Designing an antibody against a bacterial FHA domain-containing protein

This site asks a binder to handle several kinds of chemistry at once. Acidic side chains and an arginine lie among aromatic rings and loops, so an antibody must accommodate both charges, cover nonpolar surface and find partners for the polar groups it buries.

The target is a bacterial FHA domain-containing protein: MAHRYKLGKGETCSLLVEEESISPEHAVFIDCGDYLRIEDISKNGTYLVRHSVRRRLTKHVIEPLRNDDVLFFGYMDQAFDVHEIFSQIKAMRLPVGSQRVRCGVHGIIHMENKRCPLCPP

The starting design is an antibody Fv: VH: QVQLQQSGAELVKPGASVKLSCKASGYTFTKYFMYWVKQRPGQGLEWIGEIYTRRGKTNFNEKFKSKATLTVDKSSSTAYMQLSSLTSEDSAVYYCTRAWRIQYWGQGTLVTVSA VL: DIQMTQSPASLSVSVGETVTITCRASENIDEFLAWYQQKQGKSPQLLVYAADKLADGVPSRFSGSGSGTQYSLKINSLQSEDFGSYYCQHTYKRPFTFGGGTKLEIK

In silico complex, binder last:
Amino acid sequence: MAHRYKLGKGETCSLLVEEESISPEHAVFIDCGDYLRIEDISKNGTYLVRHSVRRRLTKHVIEPLRNDDVLFFGYMDQAFDVHEIFSQIKAMRLPVGSQRVRCGVHGIIHMENKRCPLCPP
Amino acid sequence: QVQLQQSGAELVKPGASVKLSCKASGYTFTKYFMYWVKQRPGQGLEWIGEIYTRRGKTNFNEKFKSKATLTVDKSSSTAYMQLSSLTSEDSAVYYCTRAWRIQYWGQGTLVTVSA
Amino acid sequence: DIQMTQSPASLSVSVGETVTITCRASENIDEFLAWYQQKQGKSPQLLVYAADKLADGVPSRFSGSGSGTQYSLKINSLQSEDFGSYYCQHTYKRPFTFGGGTKLEIK
């Protein structure tokens, strides 16, 4: 089960951003191990910059993020590197190897943060 | 208070280069893009390009790609623009601005290219 | 590159009148549109961002509107301090080009 991390100015958010245009619960990051997915749930929007193009994320639609993506939340001028967000989320994880999962393809048990040994890299 | 303090006016010869500076204060320099904007006397504004201060990555208006070089010094919170091979067309006021809403502008640096 | 066509280029009006300045983008800019005011000898100042959001401290007599490729800045009940130059800019994709400007003068 992928872990979810809320970003916003509310008390329940693991990624706290205290700014007027930010929703109490603004976005949800989904930790997929090697990459993040994002869901915008905000009032004022979440904006993705990829390949020099800015676009508003569709609210309540889950999308994959790339390492070199940059995000803007609400009307903030501050740039948020997906690399930096991912590093913060990695620091919030349970200790390496603390959970085990079953591979959906091969059925073997492996550590949550490792690829199945029988899956190609 | 956010401030963008630009270097003083420049009087330079055609063919020379000049390096303009923009010192930021009152915020975390590495969390924002910096833009540069040109304004010739009696003319409008032209976007020159940007630098992401954290990574040093630049993007340029193609018109200025061979004219301008953008750099930063993170330790002094200062952005730089070097203009090369100057001509009279480069005589202008040059602004630095903090993206994205461009709420904060430097006071501008006048560059005069005089034979 | 996205071209920004701003009109009118100049306008001569009296205090108290209402003015509309328009800006057309050559392609959809999805409301990534800002308006700036520049007074003689000063740096530009942000008036409107995201097409219709007023920057902090901007009087409510200013309003922005538009979507897609068509955008407007409206100034109701002009004041003497509103005379100067106005520029639109998109921030949709690089390069972030400006409109040609509108000079607003006292009649």
């Amino acid at each position: 089960m992928a872990h979810r991390y809320k970003l916003g100015k509310g008390e329940t958010c693991s990624l706290l951003v205290e700014e007027e245009s930010i929703s109490p619960e603004h976005a949800v990051f989904i930790d997929c191990g090697d990459y993040l997915r994002i869901e915008d749930i905000s009032k004022n929007g979440t904006y993705l910059v990829r390949h020099s193009v800015r676009r508003r994320l569709t609210k309540h639609v889950i999308e994959p993020l790339r390492n070199d993506d940059v995000l803007f939340f609400g009307y903030m001028d501050q740039a948020f590197d997906v690399h930096e967000i991912f590093s913060q989320i990695k620091a919030m994880r349970l200790p390496v190897g603390s959970q085990r999962v079953r591979c959906g393809v091969h059925g073997i048990i492996h550590m949550e943060n490792k690829r199945c040994p029988l899956c190609p890299p | 208070q956010v401030q963008l303090q630009q270097s003083g006016a420049e009087l330079v010869k055609p063919g020379a280069s000049v390096k303009l500076s923009c010192k930021a204060s009152g915020y975390t320099f590495t969390k924002y893009f910096m833009y540069w904007v040109k304004q010739r006397p009696g003319q409008g504004l032209e976007w020159i390009g940007e630098i992401y201060t954290r990574r040093g990555k630049t993007n340029f208006n193609e018109k200025f790609k061979s004219k301008a070089t953008l750099t930063v010094d993170k330790s002094s919170s200062t952005a730089y623009m070097q203009l090369s091979s100057l001509t009279s067309e480069d005589s202008a006021v040059y602004y630095c601005t903090r993206a994205w809403r461009i709420q904060y502008w430097g006071q501008g640096t006048l560059v005069t290219v005089s034979a | 590159d996205i071209q920004m066509t701003q009109s009118p280029a100049s306008l001569s009006v009296s205090v108290g009148e209402t003015v509309t300045i328009t800006c057309r983008a050559s392609e959809n800019i999805d409301e990534f549109l800002a308006w700036y005011q520049q007074k003689q000898g000063k740096s530009p100042q942000l008036l409107v961002y995201a097409a219709d959001k007023l920057a902090d401290g901007v009087p409510s007599r200013f309003s922005g509107s538009g979507s897609g490729t068509q955008y407007s800045l409206k100034i109701n009940s002009l004041q003497s301090e509103d005379f100067g130059s106005y520029y639109c800019q998109h921030t949709y994709k690089r390069p972030f080009t400006f409109g040609g400007g509108t000079k607003l003068e006292i009649k």

Every structure and outcome here is computed rather than measured. HC and LC mark the antibody's heavy and light chains, and residues without either label belong to the target. Numbering is sequential along each chain. Each round is compared with the reference, the best design so far.

Round 1 changes HC Ala99 to Ile and LC Tyr92 to Trp. The alanine grazes Asp77, while the tyrosine makes a backbone-to-backbone hydrogen bond with the target's Arg54. The pair ranks far worse, and no reliable pose emerges. Both replacements are larger, so crowding is plausible, though either could be responsible.

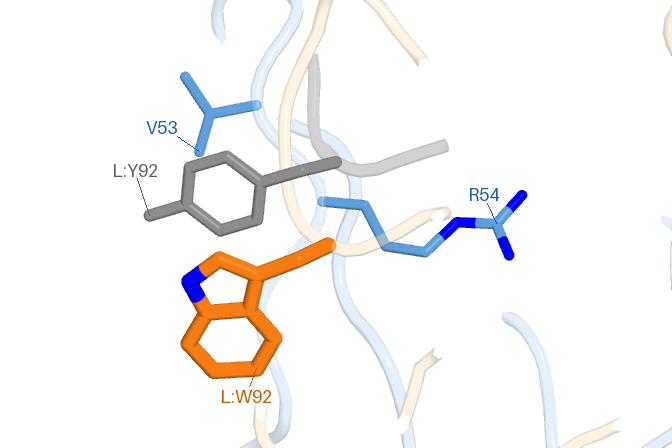
LC Tyr92 to Trp beside Val53 and Arg54, with the old side chain gray, the new one orange and target residues blue. The close-ups each come from a single predicted structure, whose polar contacts are dashed; the discussion ignores those that don't recur across predictions.

Round 2 takes HC Tyr32 to Val and HC Phe33 to Leu. The first ring rests against Asp77 and Gln78, the second against Phe72 and Ala79. This variant ranks far worse and cannot be placed with confidence. Aliphatic side chains may be poor substitutes for those broad, flat surfaces.

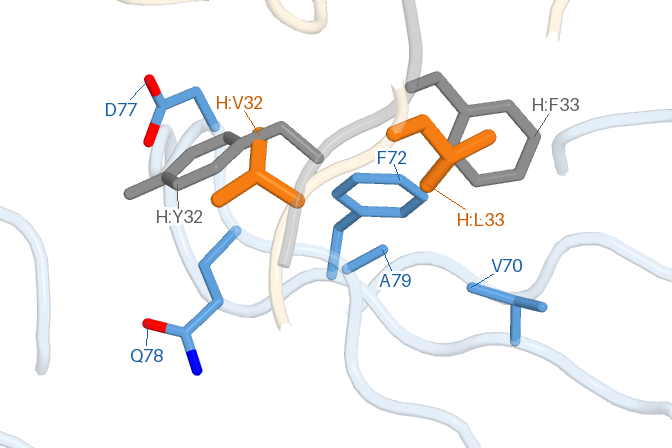
HC Tyr32 to Val and HC Phe33 to Leu, with Val70, Phe72, Asp77, Gln78 and Ala79.

In round 3, HC Tyr52, which lies against Ala79, becomes Val, and LC Thr91, which brushes the target's Arg54, becomes Phe. The ranking is far worse, with an uncertain pose. One change could leave a gap and the other could cause crowding.

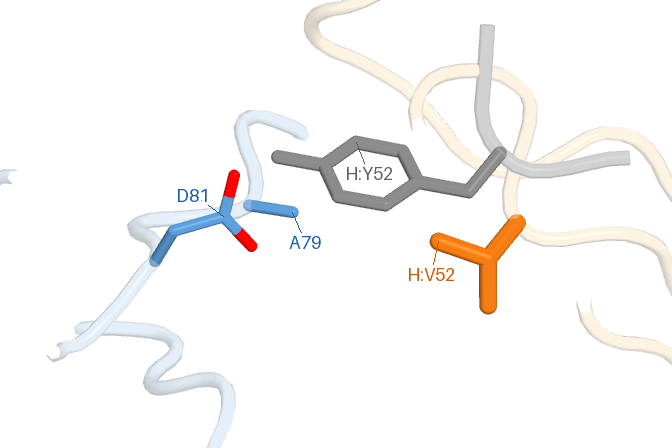
HC Tyr52 to Val, with Ala79 and Asp81.

Round 4 pairs LC Phe32 to Leu with LC Arg94 to Lys. The phenylalanine touches the target's Tyr47, Arg54 and Arg55, and LC Arg94 sits against Ser52, hydrogen bonding to its backbone. The design ranks about the same, so the reference stays. Leucine keeps only Tyr47, lysine touches Ser52 without the bond, and HC Arg101 loses its bond to the Tyr75 backbone. The contacts do not explain why these losses cost so little.

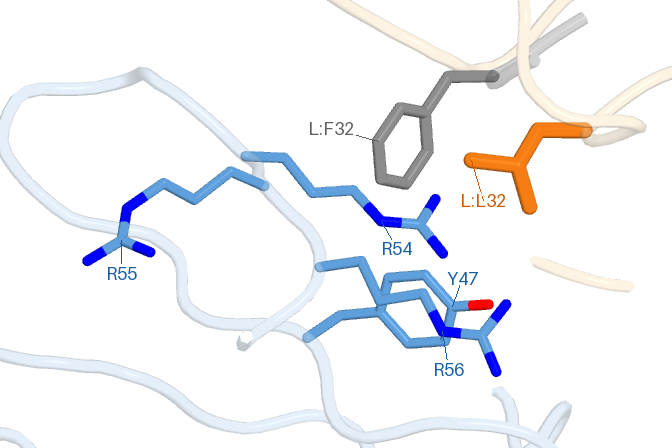
LC Phe32 to Leu, with the target's Tyr47, Arg54, Arg55 and Arg56.

Round 5 changes HC Lys31 to Gly and HC Tyr52 to Glu. The lysine touches Gln78 and bonds backbone to backbone with Ala79, which the tyrosine also contacts. Together they rank far worse, leaving the binding mode unresolved. Glutamate may be unwelcome near Asp81, and glycine may loosen the loop.

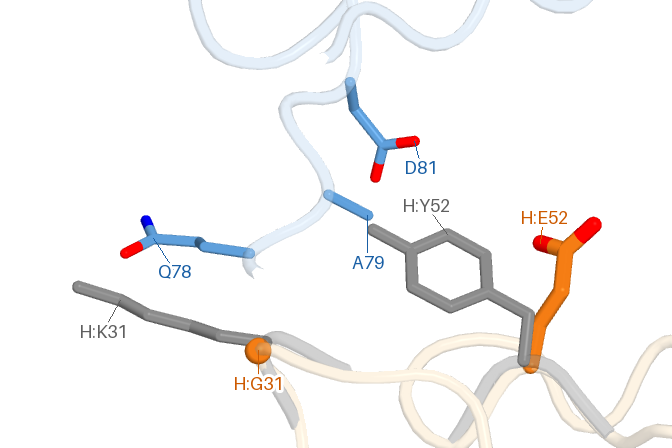
HC Lys31 to Gly and HC Tyr52 to Glu, laid onto the earlier pose, with Gln78, Ala79 and Asp81.

Round 6 tries HC Arg54 to Lys, at a position in the second heavy-chain loop that only skims Asp81 and Glu84. The ranking is essentially unchanged, and the arginine stays. Lysine does reach Glu84 and forms a salt bridge, but ion pairs often gain little because both partners must shed water.

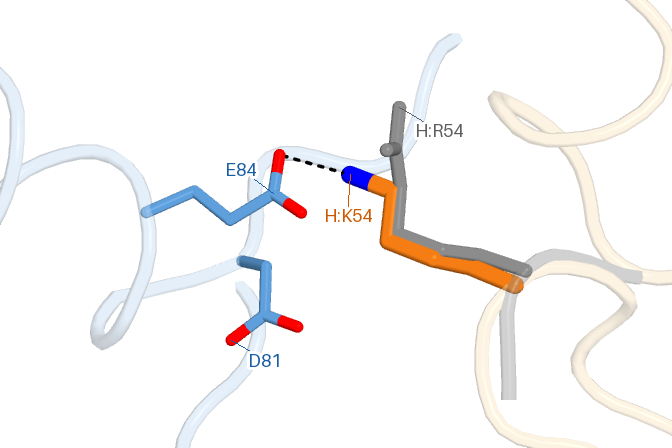
HC Arg54 to Lys, with Asp81 and Glu84.

Round 7 combines HC Tyr35 to Thr with HC Tyr52 to Val. The former has no lasting target contact, and the latter leans on Ala79. The result ranks far worse, without a trustworthy pose. All three variants lacking HC Tyr52 have now fared badly, which suggests its ring matters, although each carries a second change.

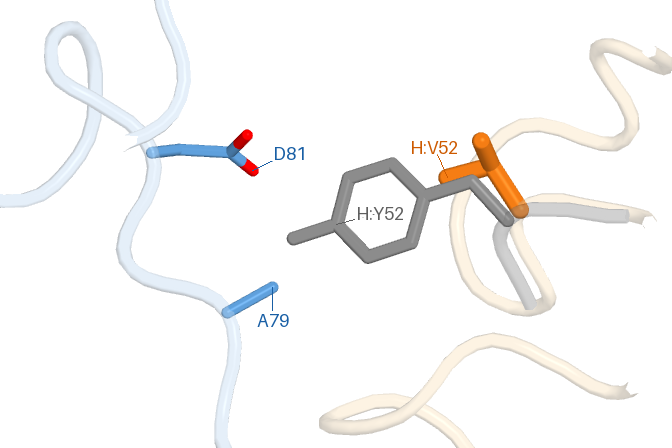
HC Tyr52 to Val, laid onto the earlier pose, with Ala79 and Asp81.

Round 8 changes HC Tyr35 to Phe, removing just the hydroxyl from a residue with no stable hold on the target. It ranks level with the reference and is not kept. Phenylalanine makes no steady contact either, so the hydroxyl seems dispensable in this design.

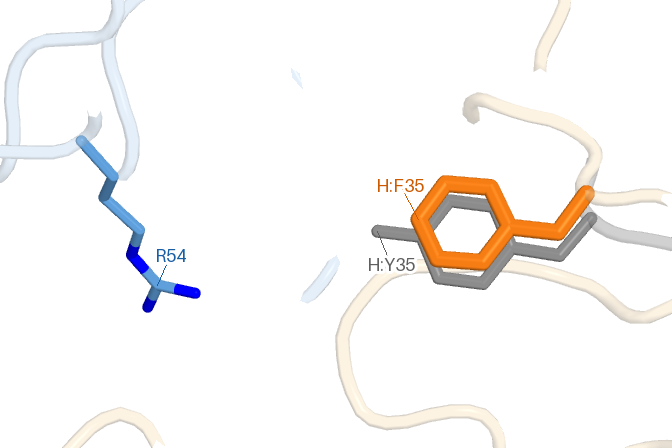
HC Tyr35 to Phe, with the target's Arg54.

Round 9 takes HC Ala99 to Leu and LC Tyr92 to Phe, revisiting the light touch on Asp77 and the backbone bond to the target's Arg54. This combination ranks worse, and its pose is doubtful. Phenylalanine adds no bulk, so suspicion falls on the larger side chain at HC 99, though the lost hydroxyl could also matter.

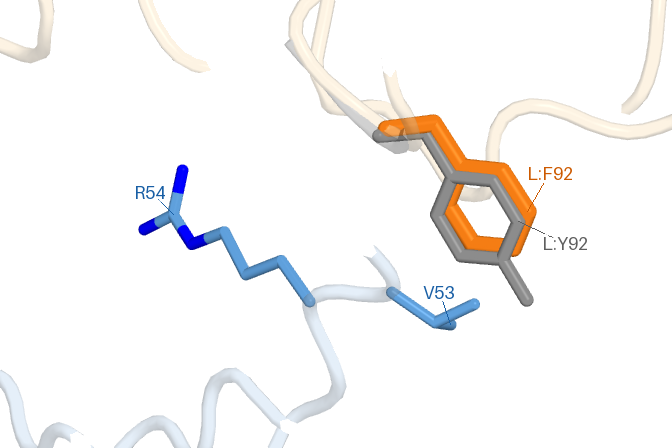
LC Tyr92 to Phe, with the target's Val53 and Arg54.

Round 10 changes only HC Tyr32 to Pro, replacing the ring that covers Asp77 and Gln78. It ranks far worse, and the model finds no convincing placement. Proline removes that cover and restricts the backbone, perhaps disturbing the neighboring bond from HC Lys31 to Ala79.

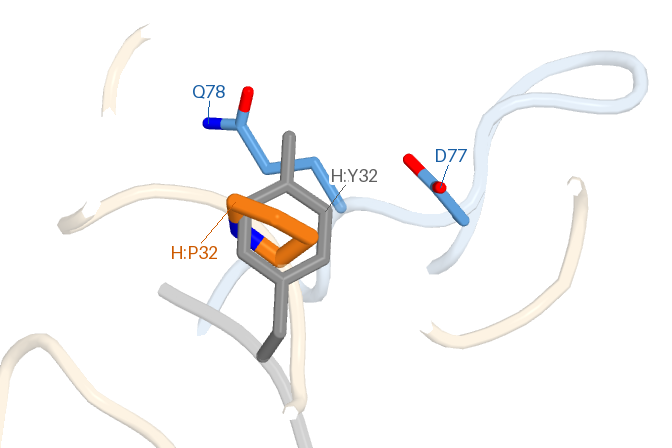
HC Tyr32 to Pro, with Asp77 and Gln78.

In round 11 the change is LC Phe96 to Lys, at a third-loop position without persistent target contact. The design ranks worse, with no dependable pose. This ring may support the surrounding loops, and a positive charge could sit poorly near the target's Arg54.

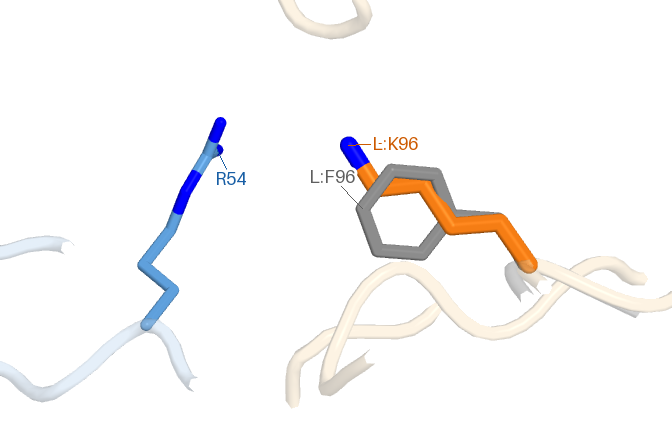
LC Phe96 to Lys, with the target's Arg54.

Round 12 changes HC Arg54 to Phe, returning to the residue that skims Asp81 and Glu84. It ranks better and becomes the reference. The ring lies against both acidic residues, and HC Tyr52 gains contact with Val70, although HC Arg98 loses its salt bridge to Asp77. Since lysine's salt bridge brought no gain, this spot appears to reward packing more than charge pairing.

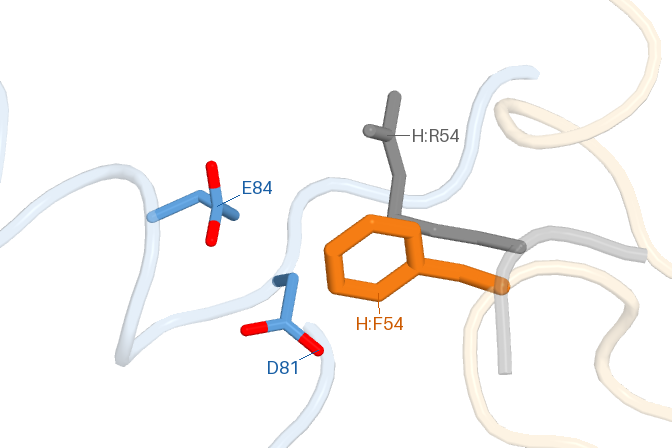
HC Arg54 to Phe, with Asp81 and Glu84.

Round 13 brings HC Lys31 to Asn and HC Ala99 to Gly. The lysine touches Gln78 and bonds to the Ala79 backbone, while the alanine grazes Asp77. The pair ranks far better, and both changes carry forward. Their own contacts stay the same, but HC Arg101 gains hydrogen bonds to the backbones of Gly74 and Met76. Glycine might let the third loop settle closer, which fits the trouble with Ile and Leu there, but neither change is tested alone.

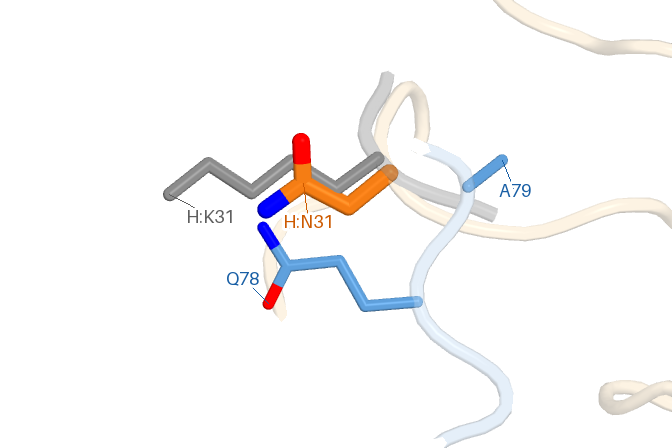
HC Lys31 to Asn, with Gln78 and Ala79.

Round 14 changes HC Tyr32 to Trp and HC Glu50 to Phe. The tyrosine rests on Asp77 and Gln78, and in this reference the glutamate forms a salt bridge with the target's Arg54. The outcome ranks far worse, with no clear pose. The arginine loses a counter-charge and tryptophan may not fit, but the two effects cannot be separated.

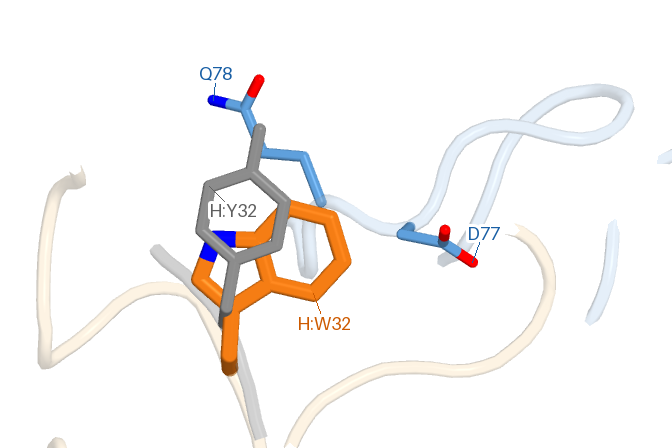
HC Tyr32 to Trp, with Asp77 and Gln78.

Round 15 takes LC Lys93 to Gly and LC Arg94 to His. The lysine by now has no steady contact, while LC Arg94 bonds to the Ser52 backbone and lies close to the like-charged target Arg54. Ranking better, this design takes over as the reference. Histidine keeps the Ser52 contact and bond without the charge conflict, and glycine stays clear of the target. Reduced repulsion is a likely reason, consistent with no gain when lysine preserved the charge in round 4, though either change could contribute.

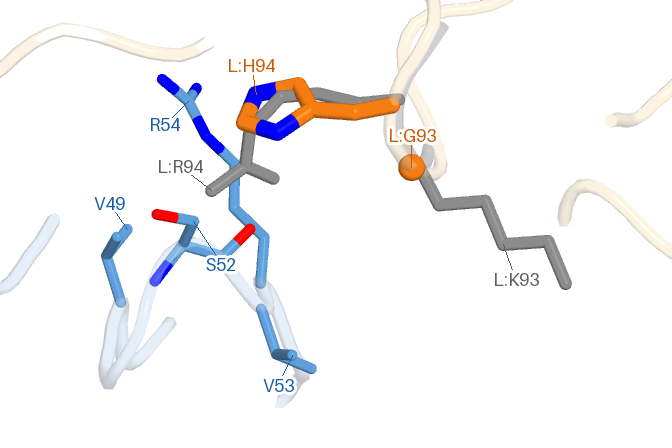
LC Lys93 to Gly and LC Arg94 to His, with the target's Val49, Ser52, Val53 and Arg54.

Round 16 changes HC Trp100 to Arg. The tryptophan nestles against the target's Tyr47, Arg54, Phe72 and Asp77, and its backbone bonds to Asp77. The variant ranks far worse. Arginine keeps Phe72 and the Asp77 bond and adds a bond to the Met76 backbone, but puts positive charge beside the target's Arg54. The HC Glu50 salt bridge disappears, as do the HC Arg101 bonds to Gly74 and Met76. New contacts elsewhere, including an HC Arg101 salt bridge to Glu19, apparently cannot offset the repulsion and lost packing.

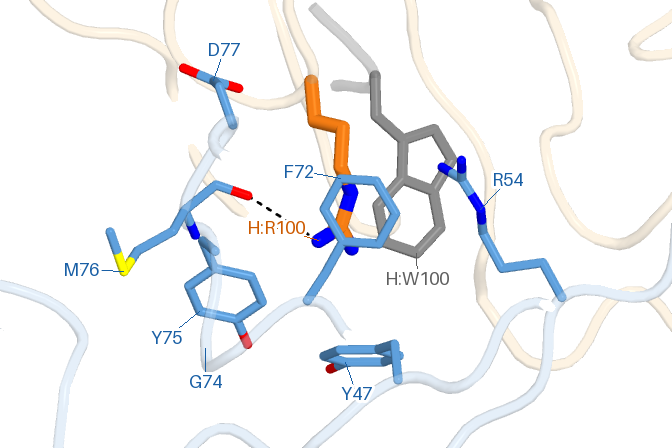
HC Trp100 to Arg, with the target's Tyr47, Arg54, Phe72, Gly74, Tyr75, Met76 and Asp77.

The best design is the one from round 15, carrying HC Asn31, Phe54 and Gly99 with LC Gly93 and His94. It ranks far better than the start, and its predicted interface is confident: VH: QVQLQQSGAELVKPGASVKLSCKASGYTFTNYFMYWVKQRPGQGLEWIGEIYTFRGKTNFNEKFKSKATLTVDKSSSTAYMQLSSLTSEDSAVYYCTRGWRIQYWGQGTLVTVSA VL: DIQMTQSPASLSVSVGETVTITCRASENIDEFLAWYQQKQGKSPQLLVYAADKLADGVPSRFSGSGSGTQYSLKINSLQSEDFGSYYCQHTYGHPFTFGGGTKLEIK

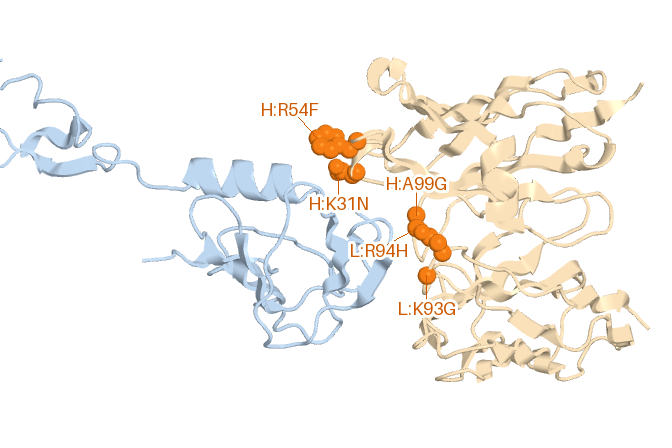
The final complex, with the target pale blue, the binder pale orange and side chains that differ from the start as orange spheres.

The predictions favor an aromatic core: HC Trp100 against Tyr47, Arg54 and Phe72, HC Tyr32 over Asp77 and Gln78, and HC Phe33 and Tyr52 around Ala79. At the acidic edge, they prefer a ring at HC 54, while neighboring HC Arg55 pairs with Asp81 and Glu84. HC Arg101 supplies a salt bridge to Asp77 and bonds to the nearby loop backbone, and HC Glu50 balances the target's Arg54.

With less certainty, since these changes came in pairs, they favor Asn at HC 31, Gly at HC 99 and LC 93, and a largely neutral hydrogen bonder at LC 94. The things to avoid are stripping rings from the core, adding bulk at HC 99 and placing positive charge near the target's Arg54.